# Designing a minibinder against a fungal SMP domain-containing protein

The target was an SMP domain-containing protein from Hypocreomycetidae.

Target sequence: MERDIPQKDELQARAMEGRPITQSEASTIAANESDMTGRGPIKGGTAATAQSIHDRQQHFLEKAGDIARKPIDEITKKDAAEVQSAEEHL

Starting binder: PSEEELEKLKRRFRELAEKFARLVVLKWRRKGEVKSAEEAERIKKTLVRALMFLFESAKSFEEKERVFKRLARNYKEELKKFLEELKSS

All structures and binding effects described here came from computation rather than experiment.

## The interface near target D73 and Q84

The first design, K27R/T46S, was scored against the starting binder, and the verdict was a predicted gain. On binder helix 1, K27 had touched target I72 and formed a salt bridge with target D73; arginine lay against both without the bridge. On helix 2, serine kept threonine's contact with target Q84. These contacts did not explain the gain. The design became the parent sequence, the best so far, on which further substitutions were made and judged.

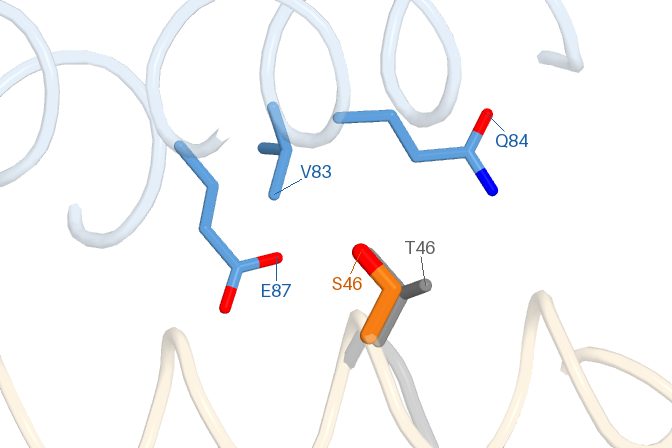
T46S is shown near target V83, Q84 and E87, with the old side chain gray, the new one orange and target residues blue. The close-ups each come from a single predicted structure, whose polar contacts are dashed; the discussion ignores those that don't recur across predictions.

## The target segment from I67 to A80

Variant N74Y/K80E led to a large predicted loss of affinity, and no reliable complex emerged. N74, on binder helix 3, had hydrogen-bonded to the backbone of target A68 and K70, while binder K80 had no steady partner. Either losing those bonds or reversing the charge could have mattered. The parent sequence was kept.

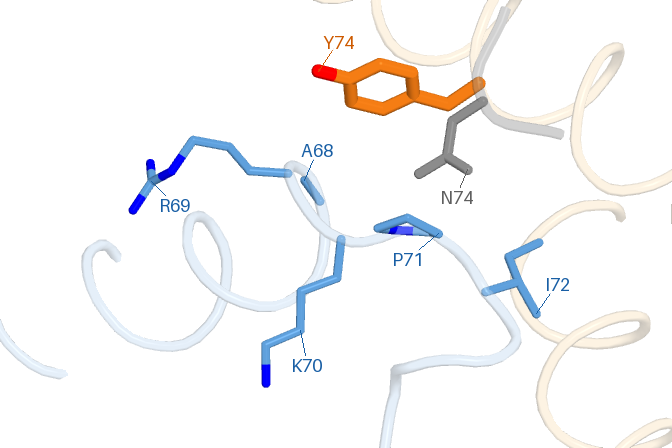
N74Y is shown with target residues A68 through I72.

The F20W/N74Y variant's predicted affinity increased. On helix 1, tryptophan kept phenylalanine's contacts with target I72 and I75 and also reached I67. Y74 traded asparagine's hydrogen bonds for one to the backbone of target R69 and rested along R69, K70 and P71. Binder S46 gained a hydrogen bond to target E87, while binder L51 and L71 drew away from target A68.

The larger rings may have buried more nonpolar surface. Tyrosine was evidently acceptable here, which suggested that K80E, or its pairing with N74Y, had caused the previous loss. This design became the parent sequence.

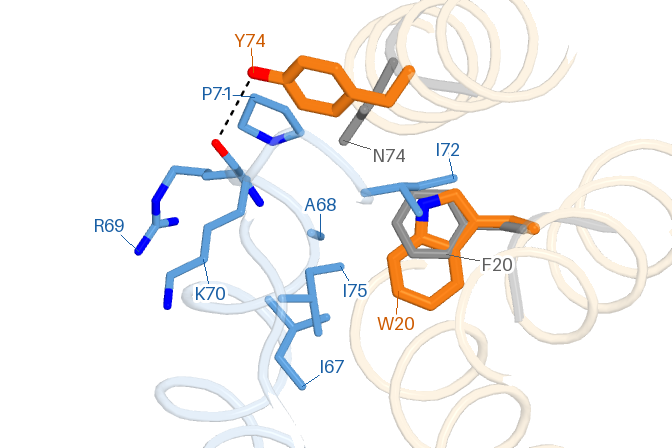
N74Y and F20W are shown with target I67 through I72 and I75.

Modeled next was L23M/W28F/Y74F, which appeared to enhance binding. Methionine only grazed target I72, as leucine had. F28, on helix 1, kept tryptophan's contacts with target I75, T76, K77 and A80 but lost the hydrogen bond to the I75 backbone. F74 likewise stayed along target R69, K70 and P71 without tyrosine's hydrogen bond. Nonpolar contact therefore seemed to matter more than those bonds, although no single substitution could be credited. All three entered the parent sequence.

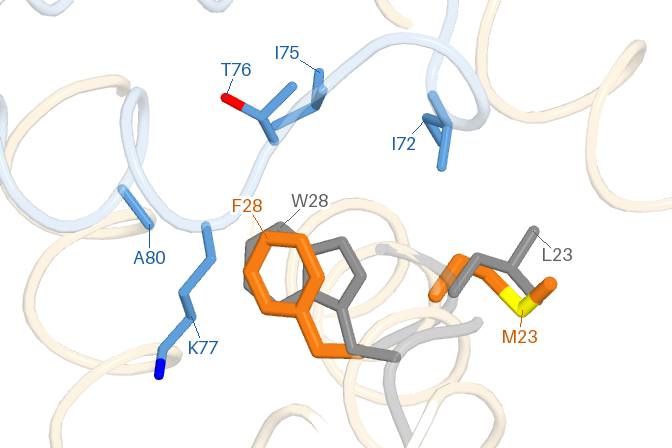
W28F and L23M are shown with target I72, I75, T76, K77 and A80.

For R27Q/A50S/F74L, the verdict was a predicted loss. Q27 gave up arginine's contact with target D73 and only brushed I72. On helix 2, A50 had sat against target F60 and A64, whereas the more polar serine met only F60. L74 fell short of target P71, and binder S46 lost its bond to target E87. Thinner contact at several sites plausibly outweighed new contacts elsewhere, and the design was dropped.

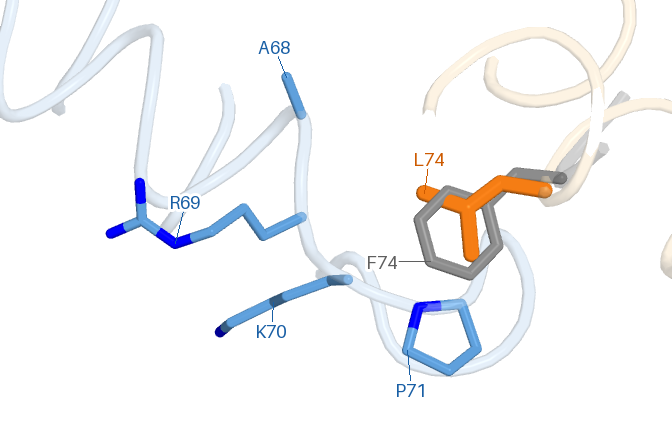
F74L is shown with target A68, R69, K70 and P71.

Variant F28D/E56M gave a large predicted loss, with no dependable binding arrangement. Aspartate replaced the ring that had covered target I75 through A80 with a short, charged group that is costly to bury. Methionine replaced a helix 2 glutamate that had touched target P20. The missing ring seemed the likelier cause, and neither substitution was kept.

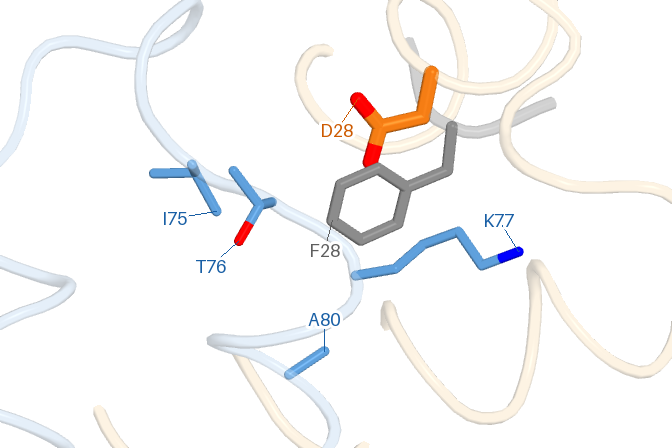
F28D is shown with target I75, T76, K77 and A80.

The V24I/F74N/E78G variant's predicted affinity decreased. Isoleucine met target I72 and I75 as valine had on helix 1. N74 restored the hydrogen bonds to the backbone of target A68 and K70 but gave up the ring's broad contact. On helix 3, glycine removed E78's unfavorable negative charge near target D73, along with most of its contact with I72. Lost packing, and perhaps glycine's tendency to loosen helices, may have dominated. The parent sequence stood.

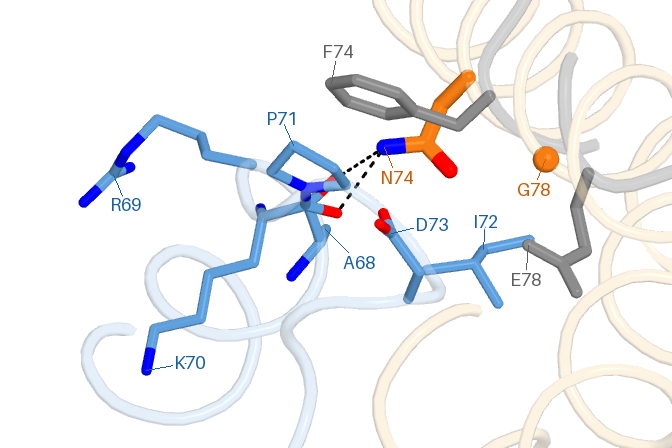
F74N and E78G are shown with target A68 through D73.

In the model, F74L/E78F appeared to impair binding. Leucine again missed target P71, while F78 lay against target I72 and D73 without the charge repulsion. The recurrence suggested that position 74 benefited from a ring's reach, though leucine was never tested alone. The design was set aside.

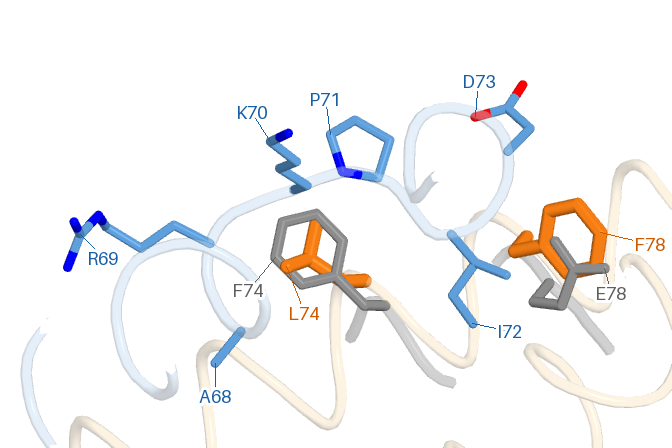
F74L and E78F are shown with target A68 through D73.

## Binder helix 2 and the patch around target K77

The verdict on V24F/S46Y/A50I was a large predicted loss, and the binder found no convincing placement. V24 had fitted against target I72 and I75, S46 had bonded to target E87, and A50 had faced target F60 and A64. Each replacement was bulkier, so crowding was a reasonable inference. None was carried forward.

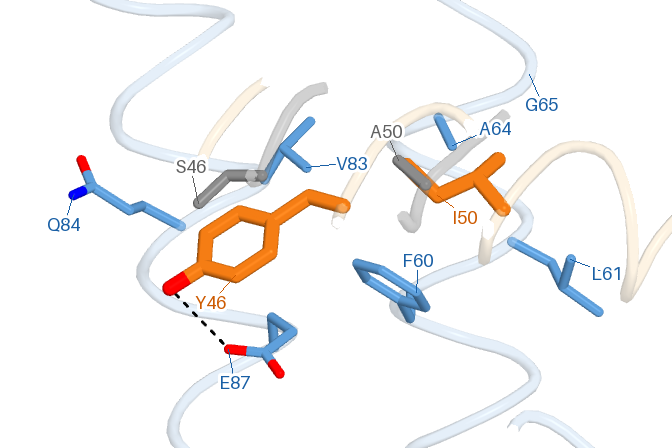
A50I and S46Y are shown with target F60, L61, A64, G65, V83, Q84 and E87.

Variant F28Q/L54K also brought a large predicted loss and no trustworthy complex. Glutamine replaced the ring beside target I75 and A80, and lysine replaced a helix 2 leucine resting on target L61. Polar groups at these nonpolar contacts would probably shed water with little compensation. The parent sequence was retained.

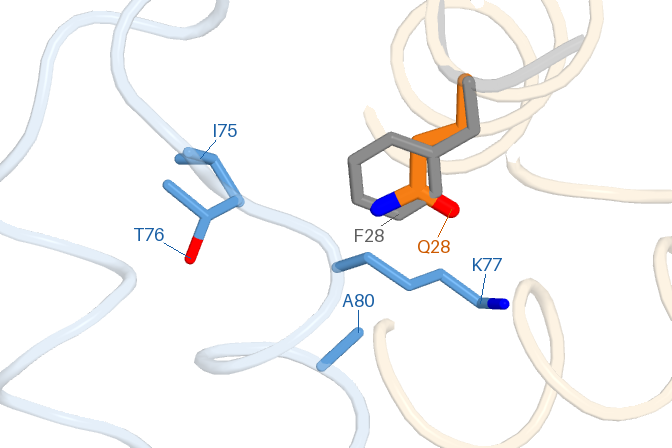
F28Q, laid onto the parent's pose, is shown with target I75, T76, K77 and A80.

The F28V/E78L variant's predicted affinity fell sharply, again without a well-defined complex. Valine was nonpolar but perhaps too short to span target I75 through A80 as F28 had. Leucine replaced the glutamate beside target I72 and D73 and could also have contributed. Both were discarded.

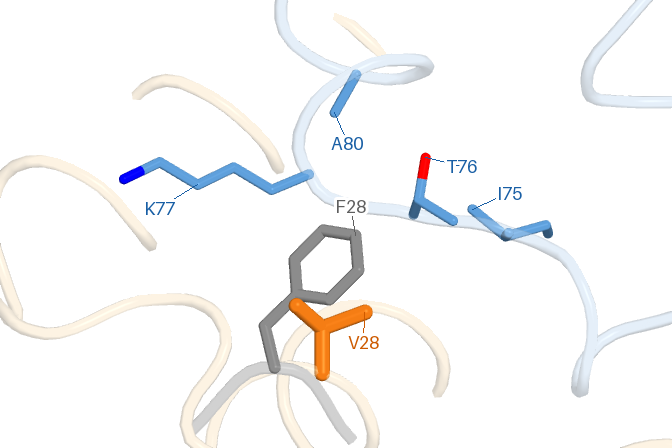
F28V is shown with target I75, T76, K77 and A80.

When E33N/F53M was modeled, it appeared to impair binding severely. In the binder's loop, N33 kept the hydrogen bond to target K77, which used the binder's backbone, but removed a negative charge near that lysine. On helix 2, F53 had nestled among target G18, P20, Q57, F60 and L61, and methionine kept all but P20. Such modest contact changes did not account for the size of the loss. The design was not kept.

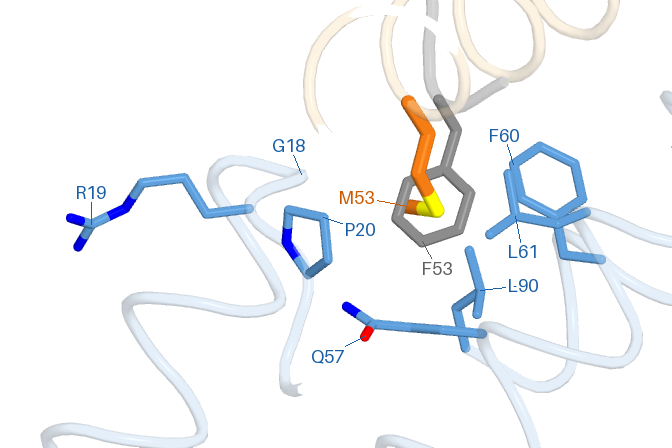
F53M is shown with target G18, R19, P20, Q57, F60, L61 and L90.

For A50Y/F74M, the verdict was a large predicted loss, with no credible docked structure. Tyrosine probably could not fit where alanine had met target F60 and A64, and methionine removed the ring along target R69 through P71. The parent sequence was unchanged.

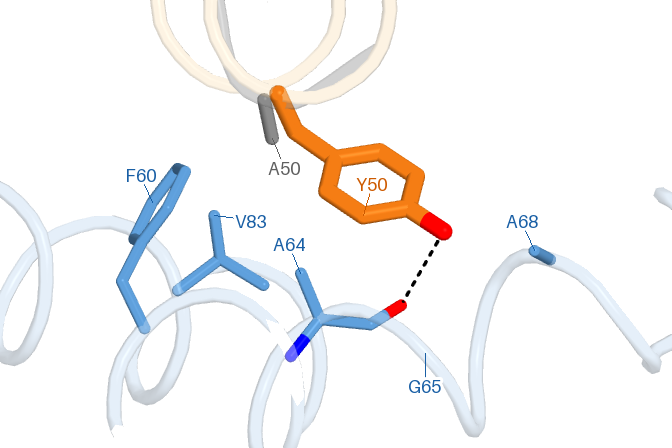
A50Y is shown with target F60, A64, G65, A68 and V83.

## The surfaces around target F60 and I72

Variant F53A/E78N/K81L led to a predicted loss. A53 kept only target F60 from the ring's former pocket. N78 still touched target I72 and relieved the repulsion with D73, but L81, on helix 3, abolished lysine's salt bridge to D73. Binder L54 picked up target A64 and G65. Since this design fared less badly than the one containing M53, side-chain size at position 53 could not alone explain the outcomes. It too was dropped.

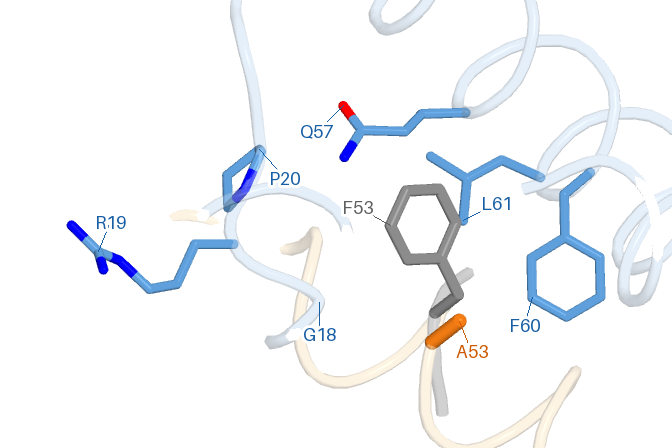
F53A is shown with target G18, R19, P20, Q57, F60 and L61.

The A50D/E78R variant's predicted affinity decreased greatly, and its placement could not be trusted. Arginine might have complemented target D73 better than glutamate, but aspartate put a charge where alanine had met target F60 and A64. Burying that charge was a plausible cause, and neither substitution was adopted.

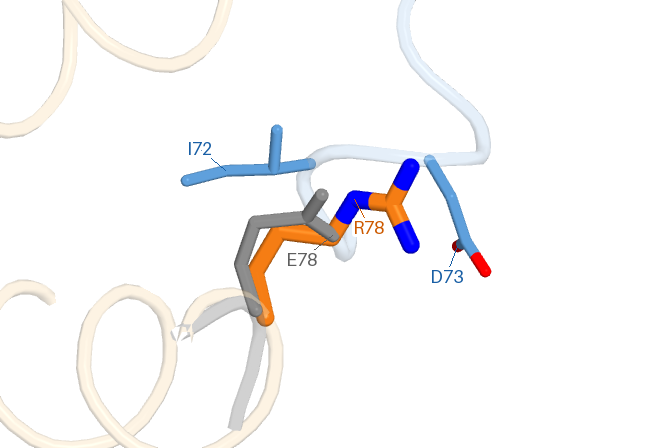
E78R, laid onto the parent's pose, is shown with target I72 and D73.

As modeled, I43V/L51M appeared to leave binding about the same. On helix 2, the shorter valine lost isoleucine's contact with target K77 and only skimmed A80 and Q84. Methionine settled against target A64 and A68, where leucine had hardly reached A68. Binder W20 lost target I67, and binder E33 lost its bond to target K77. Gains and losses may have canceled, and the parent sequence stayed.

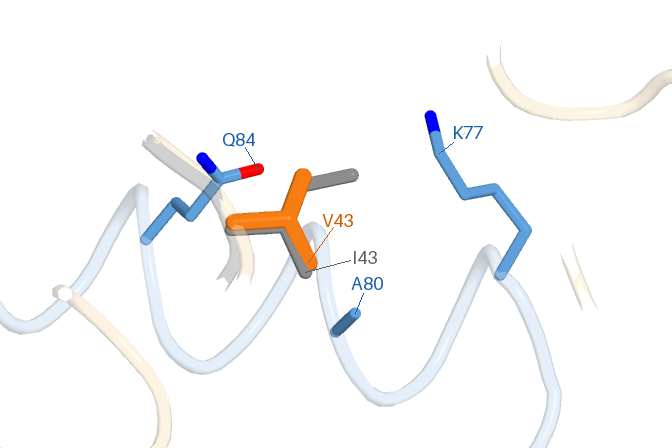
I43V is shown with target K77, A80 and Q84.

The verdict on F53M/L54M/E78W was a large predicted loss. M53 lost target P20 and Q57, and M54 kept only a faint touch on target L61. W78 spread beyond target I72 to K70, P71 and I75, while binder F74 lost target K70 and P71. Tryptophan may thus have displaced a useful neighbor while helix 2 loosened its hold. The design was rejected.

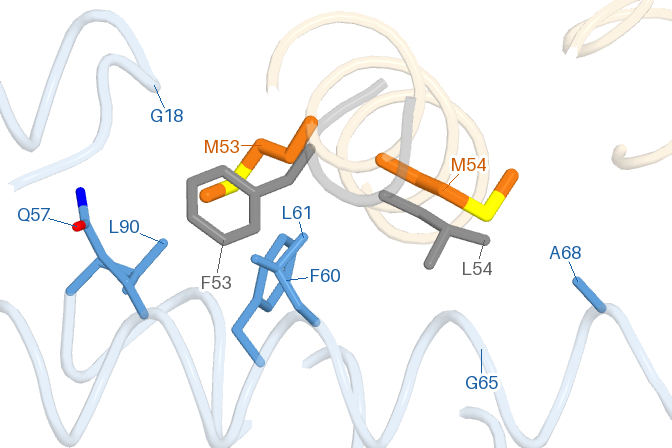
F53M and L54M are shown with target G18, Q57, F60, L61, G65, A68 and L90.

## What the target wants from a binder

The best design was the parent sequence established by L23M/W28F/Y74F. Relative to the start it carried F20W/L23M/K27R/W28F/T46S/N74F, and it was predicted to bind far better, with a confidently modeled interface.

Final binder: PSEEELEKLKRRFRELAEKWARMVVLRFRRKGEVKSAEEAERIKKSLVRALMFLFESAKSFEEKERVFKRLARFYKEELKKFLEELKSS

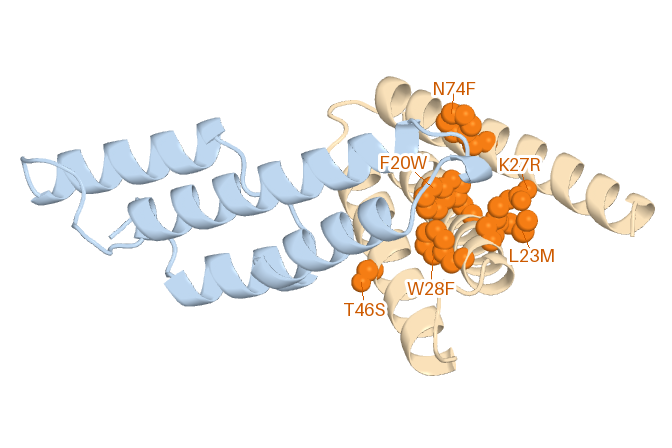
The whole final complex is shown with the target pale blue, the binder pale orange and the side chains that differ from the start as orange spheres.

The predictions favored aromatic side chains at four binder positions: W20 against target I67, I72 and I75; F28 across target I75 through A80; F53 in the pocket around target F60 and L61; and F74 along target R69 through P71. Between these, they favored compact nonpolar residues, with V24 at target I72 and I75, A50 at target F60 and A64, and L54 at target L61.

Polar contacts completed the modeled interface. Binder R27 and K81 met target D73, binder E33 and E39 engaged target K77, and binder S46 and R49 bonded to target E87. Despite its like charge near target D73, binder E78 was never replaced in an improved design.

Because substitutions always came in groups, these preferences remained inferences. On that footing, the predictions argued against removing the aromatic rings, adding bulk or polarity at position 50, and placing charged or polar groups at positions 28 and 54.